The target is a TfoX N-terminal domain-containing protein from Burkholderia: MSWQAEKAHGEEIAYRLAPLGKVEVARFFSGAAMRLDGVMFGFMSRGSLFLRVDDVNRPAFVAAGMGPFSYERPTRTVALEGYYETPADVLEDAGALFDWCRGAYRAALLAGVPKRKAKAVVKPASKPASKRTAKPVAKPAAKSPPKRNKI

The starting binder is an antibody Fv, numbered sequentially along each chain: VH: QVQLVQSGPEVKKPGASVKVSCKASGYTSTNYYISWVRQAPGQGLEWLGWISENLGMKNYAQKFQGRVTMTTDTSTSTASMELRSLRSDDTAVYYCARKALFKEVLENAKSEDDANPWGQGTLVTVSS VL: DIQMTQSPVSLSASVGDRVTITCRASQSIYDELNWYQQKPGRAPKLLIYYASKLVTGGPSRFSGRGSETEFSLTISSLQPEDFATYYCQQSDGFSMTFGQGTKLEIK

Predicted complex (target, then binder):
């Protein structure tokens, strides 16, 4: 999958995530990083959105039957356990997409903070931009993006 | 200027393990990762793996999968690499390097030492 | 992991010469190619990133080109401080493998 294709899909997702804030799409290896305030909370690869997880949000991904980003090596499959695939029904639902990306953003913020100070940062979950930035709601953002194809 | 300071030289026997540390002052993890590279005497550079705390990711070279563990401790701005089941052909200088995650970090850097600083290297000798 | 092949393995040249070193990837890496310079007893230093972009403060006599699988580093007029070993490195596909290196020696 080319960077241009991953970028295009990431920009569609970013547009739909306007209530979360100004999500930026940046090159990340051969994929596209999804960043908010300079913090990568997910990436587009192979046509899928992979979201940052920790012990708080990983169970929801597992319950939905999703697994970590992985790739094949001659001797085994290697998994990048910090990022899980987003379920198709979450991608199709603007409210769910917002909630799951907000959780991924929280997880990403905590990963960059020393353990002894992590709890102080968490609080910002913090009055999520979602409530304050709902103004784009009148825009048809939720409907433009990805195909409603398949679960 | 940011410097990566590595732990001192190590002498080990075959079958042992070694842990090399790499400390960076003023390190922020949001736009960087730590890469580990070694160089056997008279040989080229060999990548062992990289780790990024804020990405929640690490990746090891296939050759070292199962023998290497990389960790970071943000409270001390320290990255560590442990290589297990040492063999004599693991004798090398081991480097850590801080790499930019994104292009704009490299474009905004003031110098090459600012864009991609390397540690001074740690000689690990494995002798039978 | 992606294999990187450099050519030549070693090269003798004089101050003022124009030199080109090549690097081939076993599969397309787009423009995810770095060049490093290493002098004896020292750590490598990044010289070129994204195949063609010179690091800030790098000497303008160095240029990189190429994409996909074929890449080159050119030094337009060698200076005494350019005698070193040069490595390409790919950063596509979550791995970061090096070429075997090219030792550039004074003739």

The site is built mostly of strands and loops. Target F28, F29, M40, F43, F69 and L80 offer nonpolar surface, while target R27, R35, R52 and R73 supply positive charge. All structures and binding effects described here are computed, and would need to be confirmed by experiment.

The first variant is heavy-chain F102→N, replacing a CDR-H3 ring that rests against target A26, A33, R35 and M40. It is predicted to destabilize the complex severely. No reliable pose emerges, probably because a small, polar amide cannot cover the surface the ring buries.

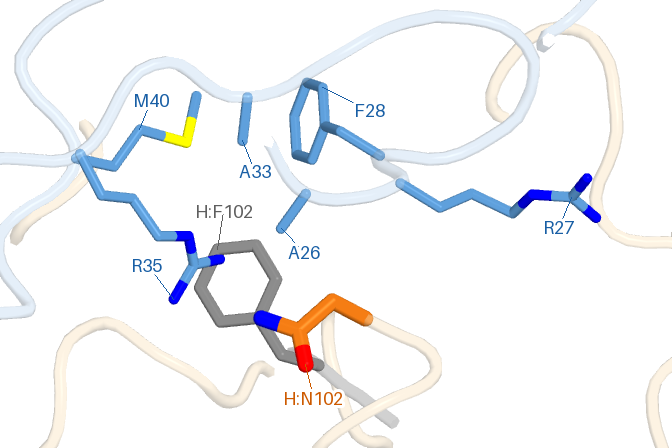
Heavy-chain F102→N near target A26, A33, R35 and M40, with the old side chain gray, the new one orange and target residues blue. Throughout, dashed lines are the polar contacts of just the one model drawn; some don't hold up in repeat predictions, and the text doesn't count them.

Heavy-chain N31→Q + L55→K alters an asparagine that grazes target R35 and G38, and a CDR-H2 leucine that contacts target M40 and hydrogen-bonds through its backbone to target R52 and Y83. This is a poorer predicted binder, with an uncertain pose. Lysine may be unwelcome between a methionine and an arginine, though neither replacement is tested alone.

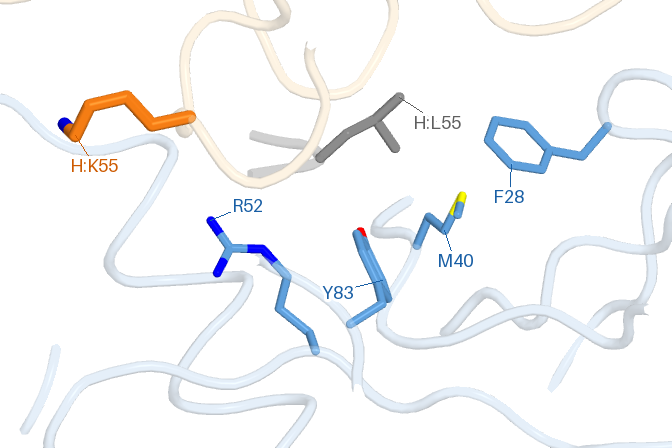
Heavy-chain L55→K, overlaid on the earlier pose, with target F28, M40, R52 and Y83.

Light-chain E32→L removes a CDR-L1 salt bridge to target R27. The replacement is predicted to stabilize the complex and is carried forward. Leucine lies against target F29 and S30, suggesting that nonpolar contact is worth more here than a charge pair, which must compete with water.

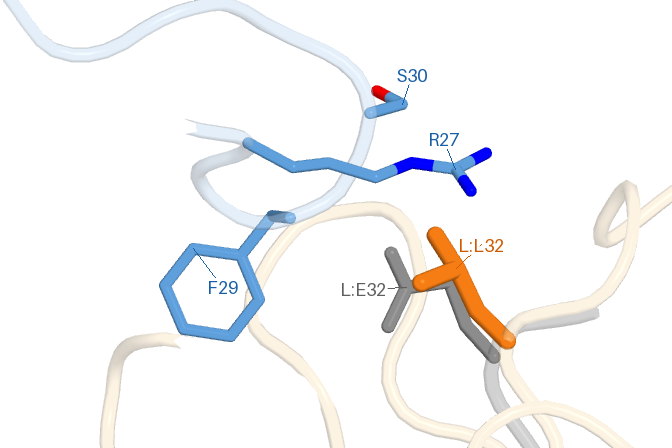
Light-chain E32→L with target R27, F29 and S30.

Heavy-chain F102→L is next combined with light-chain D31→W + Y50→W + F94→I. The heavy-chain ring covers target A26, F28, A33, R35 and M40. Light-chain D31 and Y50 engage target R27, while light-chain F94 meets target F28, F29, F69 and Y71. Predicted binding is far poorer, and the antibody cannot be placed reliably. Losing two interface rings and a salt bridge together is a plausible cause.

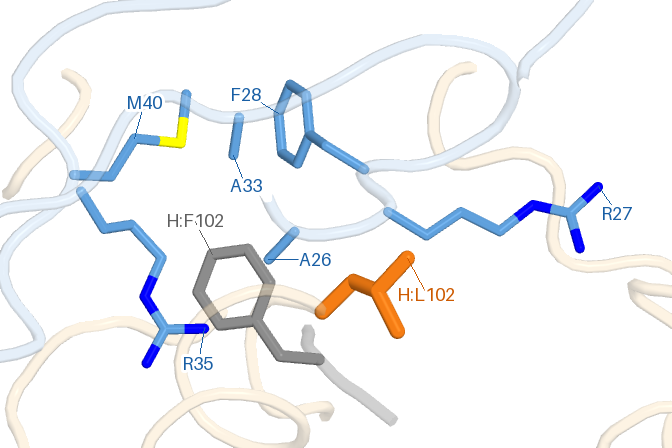
Heavy-chain F102→L, overlaid on the earlier pose, with target A26, F28, A33, R35 and M40.

Heavy-chain N31→R + N54→D + L101→F + F102→P changes the same ring and three residues in light contact with, respectively, target G38, the region around R52, and R27 and F28. The complex is predicted to be greatly destabilized. No dependable pose is available, but proline lacks the aromatic face and may also distort CDR-H3.

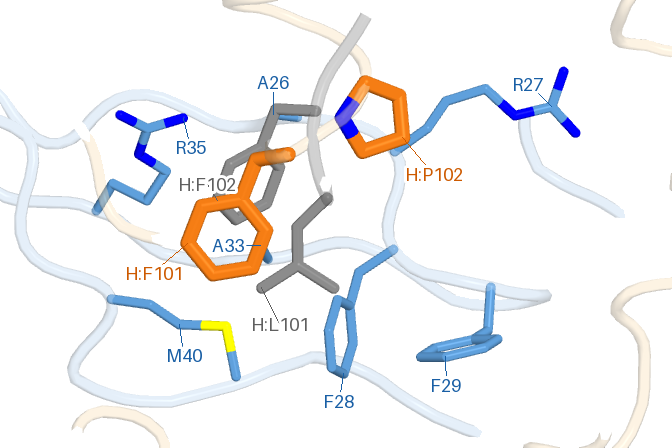
Heavy-chain L101→F + F102→P with target A26, R27, F28, A33 and R35.

In heavy-chain L55→G + F102→H, both original side chains touch target F28 and M40. The result is a much poorer predicted binder with no trustworthy pose. Glycine has no side chain and histidine is smaller and more polar than phenylalanine, so nonpolar contact probably suffers at both positions.

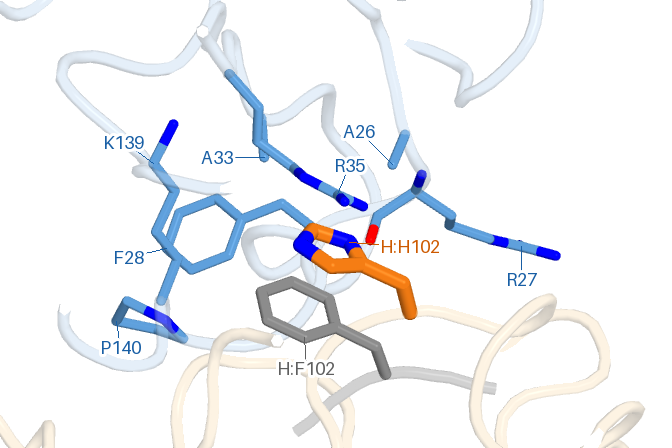
Heavy-chain F102→H with target A26, R27, F28, A33 and R35.

Heavy-chain E53→D + N108→R changes a glutamate that brushes target R52 and an asparagine with no lasting target contact. Predicted stability is essentially unchanged, and the variant is not kept. Both new residues remain peripheral, which may explain their tolerance, although heavy-chain Q65 loses contact with target R76.

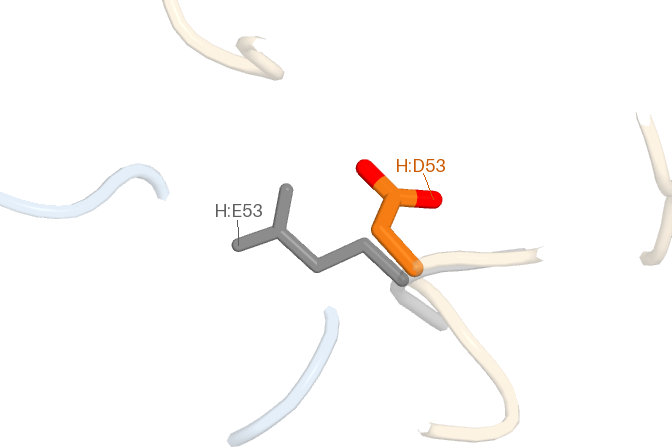
A close-up of heavy-chain E53→D.

Another variant joins heavy-chain F102→Y + K103→E with light-chain D92→E + G93→S. Beside the well-packed ring, the lysine has no steady partner. The aspartate hydrogen-bonds to target S30, and the glycine skims target S30 and Y71. Together the replacements are predicted to stabilize the complex, giving a new best design so far.

Tyrosine retains contact with target A26, F28, A33 and R35, and heavy-chain E103 approaches target R27. Light-chain E92 adds packing and a backbone hydrogen bond to target S30, while light-chain S93 just reaches target I151. Heavy-chain Y33 and L101 also settle against target F29 and F28, respectively. Keeping the ring while adding contacts around it may explain the gain, but no single replacement can be credited.

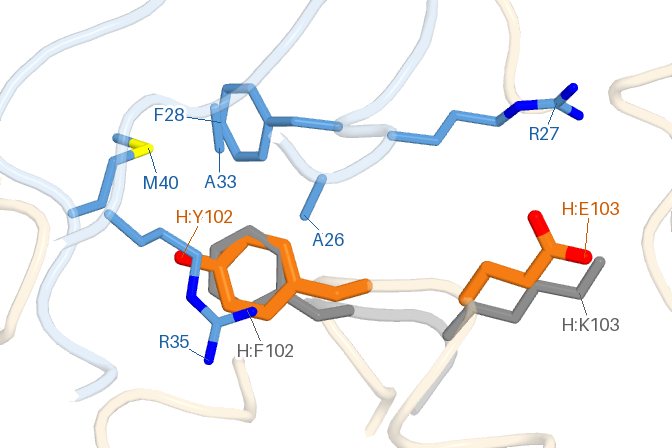
Heavy-chain F102→Y + K103→E with target A26, R27, F28, A33 and R35.

Heavy-chain L55→P + light-chain S93→G replaces the leucine lying on target F28 and M40 and reverts the serine near target I151. This is a better predicted binder, and both replacements are retained. Proline preserves the contact with target M40 and the backbone bonds to target R52 and Y83, while glycine grazes target Y71. The pose adjusts, trading some hydrogen bonds for others, including one from heavy-chain N31 to target R35 and one between the backbones of heavy-chain E103 and target R27. Proline may hold CDR-H2 in a suitable shape, though its effect is not isolated.

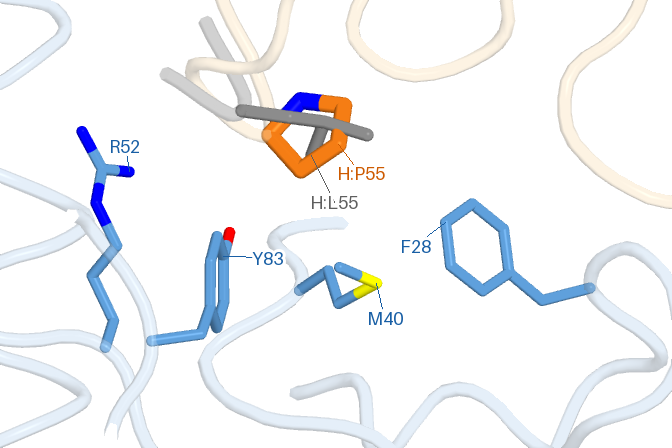
Heavy-chain L55→P with target F28, M40, R52 and Y83.

Heavy-chain Y33→R + P55→G + L101→F alters contacts with target F29, M40 and F28, respectively, and the accompanying light-chain Y30→R alters those with target M1 and S30. Strong destabilization is predicted, leaving the pose unresolved. Added positive charge near an arginine-rich site and a more flexible CDR-H2 could both contribute.

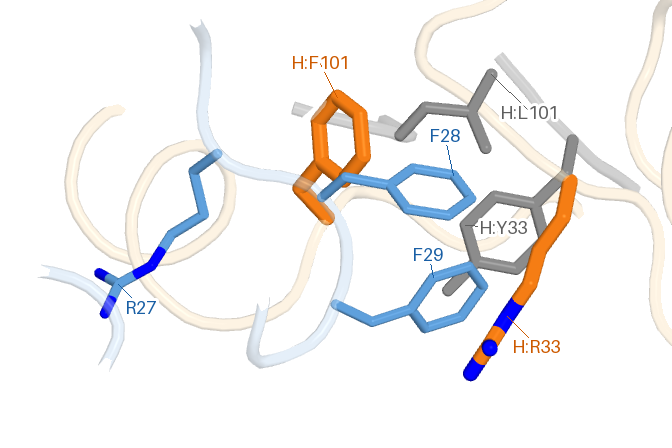
Heavy-chain Y33→R + L101→F with target R27, F28 and F29.

Light-chain F94→Y adds a hydroxyl to the CDR-L3 ring nestled among target F28, F29, F69 and L80. It makes a poorer predicted binder. The pose moves but the ring keeps these neighbors, so the contacts alone do not explain the loss. Burying a hydroxyl in such nonpolar surroundings may be costly.

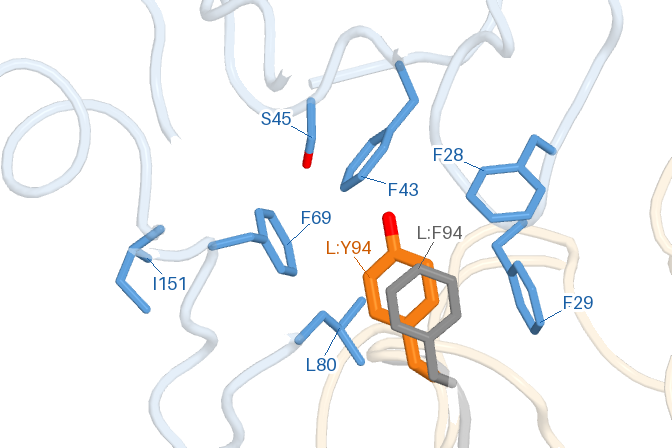
Light-chain F94→Y with target F28, F29, F69 and L80.

Light-chain Y30→Q replaces a tyrosine that leans on target S30 and hydrogen-bonds to the backbone of target M1. Predicted binding stays about level, and tyrosine is kept. Glutamine only brushes those residues in a shifted pose, suggesting that these contacts contribute little.

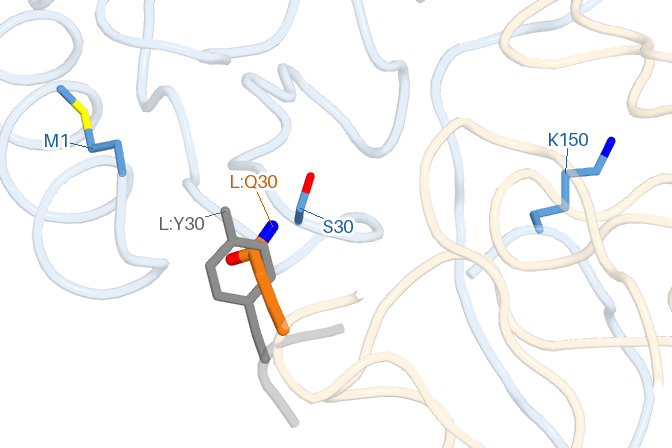
Light-chain Y30→Q with target M1, S30 and K150.

Heavy-chain S29→F + P55→L + Y102→F + L106→I changes two residues without steady contacts and reverts both the proline on target M40 and the tyrosine on target A26, F28, A33 and R35. The combination is predicted to destabilize the complex. Leucine regains target F28, but the restored phenylalanine exchanges target A26 and F28 for M40. As the pose changes, heavy-chain N31 loses its bond to target R35, and heavy-chain E103 its packing and backbone bond to target R27. The proline and tyrosine may therefore support contacts beyond their own.

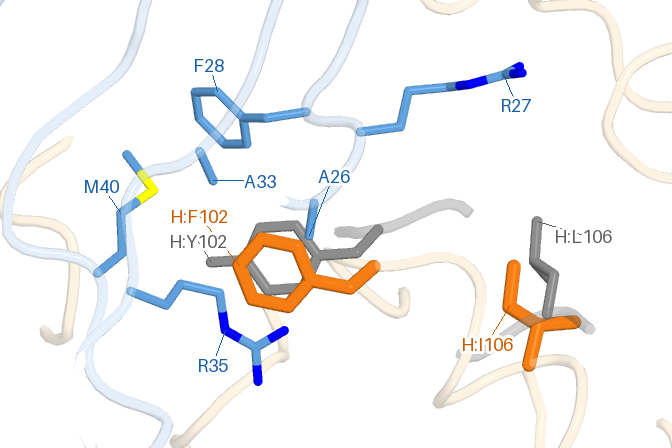
Heavy-chain Y102→F + L106→I with target A26, F28, A33, R35 and M40.

Light-chain D31→W + E92→D removes a salt bridge to target R27 and shortens a glutamate now only loosely touching target S30. This variant is a far poorer predicted binder. Tryptophan contacts target W3, R27 and S30, and aspartate grazes target F29, but light-chain S91 and F94 lose their packing against target F29 and F28, respectively. The bulky ring may displace the light chain as well as sacrificing the charge pair.

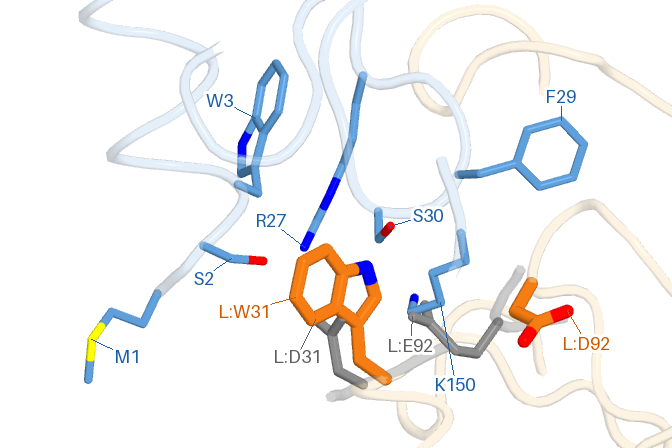
Light-chain D31→W + E92→D with target W3, R27, F29 and S30.

Light-chain F94→N takes the ring away from target F28, F29, F69 and L80. The predicted effect is destabilizing. In an altered pose, asparagine instead meets target Y71 and bonds through its backbone to target R73, which apparently does not repay the lost hydrophobic contact.

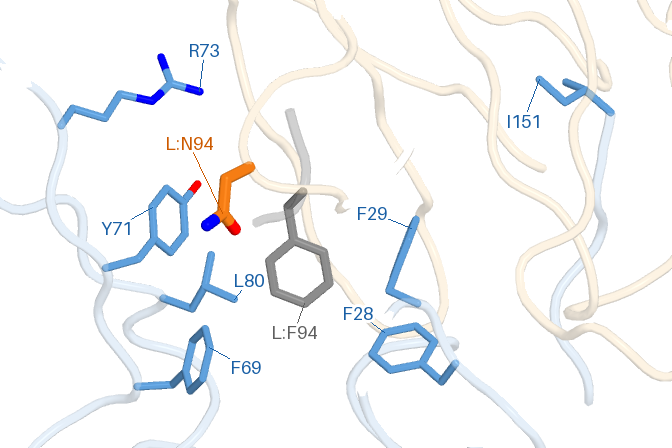
Light-chain F94→N with target F28, F29, F69, Y71, R73 and L80.

Heavy-chain P55→D + light-chain S91→V changes residues resting on target M40 and F29, respectively. The pair is predicted to destabilize the complex greatly. Aspartate hydrogen-bonds to target Y83 but loses proline's packing and backbone bonds, valine scarcely reaches target F29, and heavy-chain M57 parts from target F43. A charge beside the methionine, or a branched side chain where serine fits, could force this rearrangement.

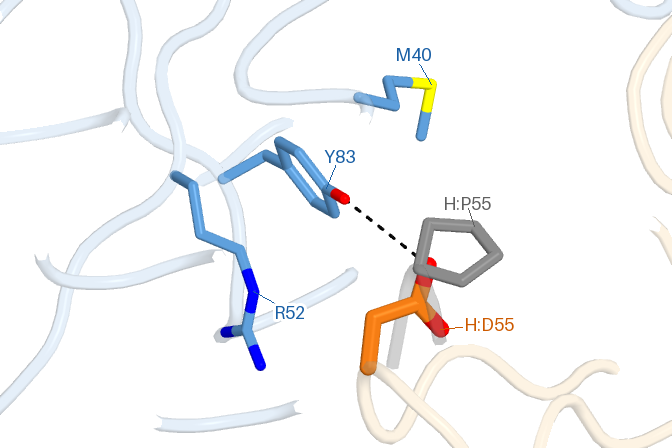
Heavy-chain P55→D, with the earlier binder overlaid on the new pose, near target M40, R52 and Y83.

The best design overall, a far better predicted binder than the start, carries heavy-chain L55→P + F102→Y + K103→E and light-chain E32→L + D92→E: VH: QVQLVQSGPEVKKPGASVKVSCKASGYTSTNYYISWVRQAPGQGLEWLGWISENPGMKNYAQKFQGRVTMTTDTSTSTASMELRSLRSDDTAVYYCARKALYEEVLENAKSEDDANPWGQGTLVTVSS VL: DIQMTQSPVSLSASVGDRVTITCRASQSIYDLLNWYQQKPGRAPKLLIYYASKLVTGGPSRFSGRGSETEFSLTISSLQPEDFATYYCQQSEGFSMTFGQGTKLEIK

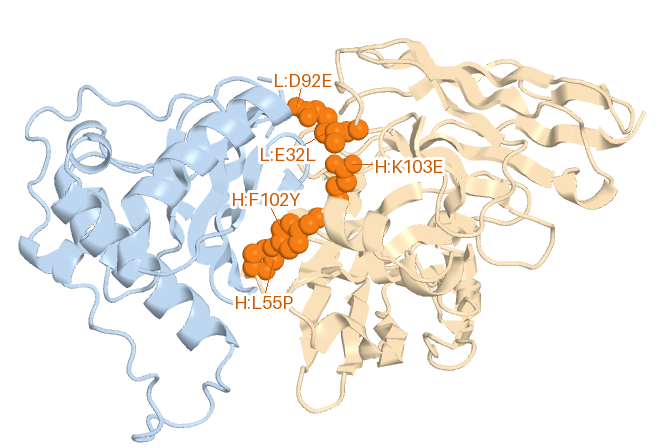
The final complex, with the target pale blue, the binder pale orange and side chains that differ from the start as orange spheres.

For this target, the predictions favor two aromatic anchors: tyrosine or phenylalanine at heavy-chain 102, against target A33 and R35, and phenylalanine at light-chain 94, among target F28, F29, F69 and L80. Nonpolar support comes from light-chain L32 on target F29 and from heavy-chain P55 and M57 on target M40 and F43, respectively. Around this core, the confidently modelled interface pairs light-chain D31 and heavy-chain E103 with target R27, and heavy-chain E104 with target R35.

The predictions disfavor asparagine at either anchor, an added hydroxyl at light-chain 94 and glutamate at light-chain 32, despite its salt bridge. Evidence from combined replacements, which is less certain, also argues against leucine, proline or histidine at heavy-chain 102, glycine or a charge at heavy-chain 55, and tryptophan at light-chain 31.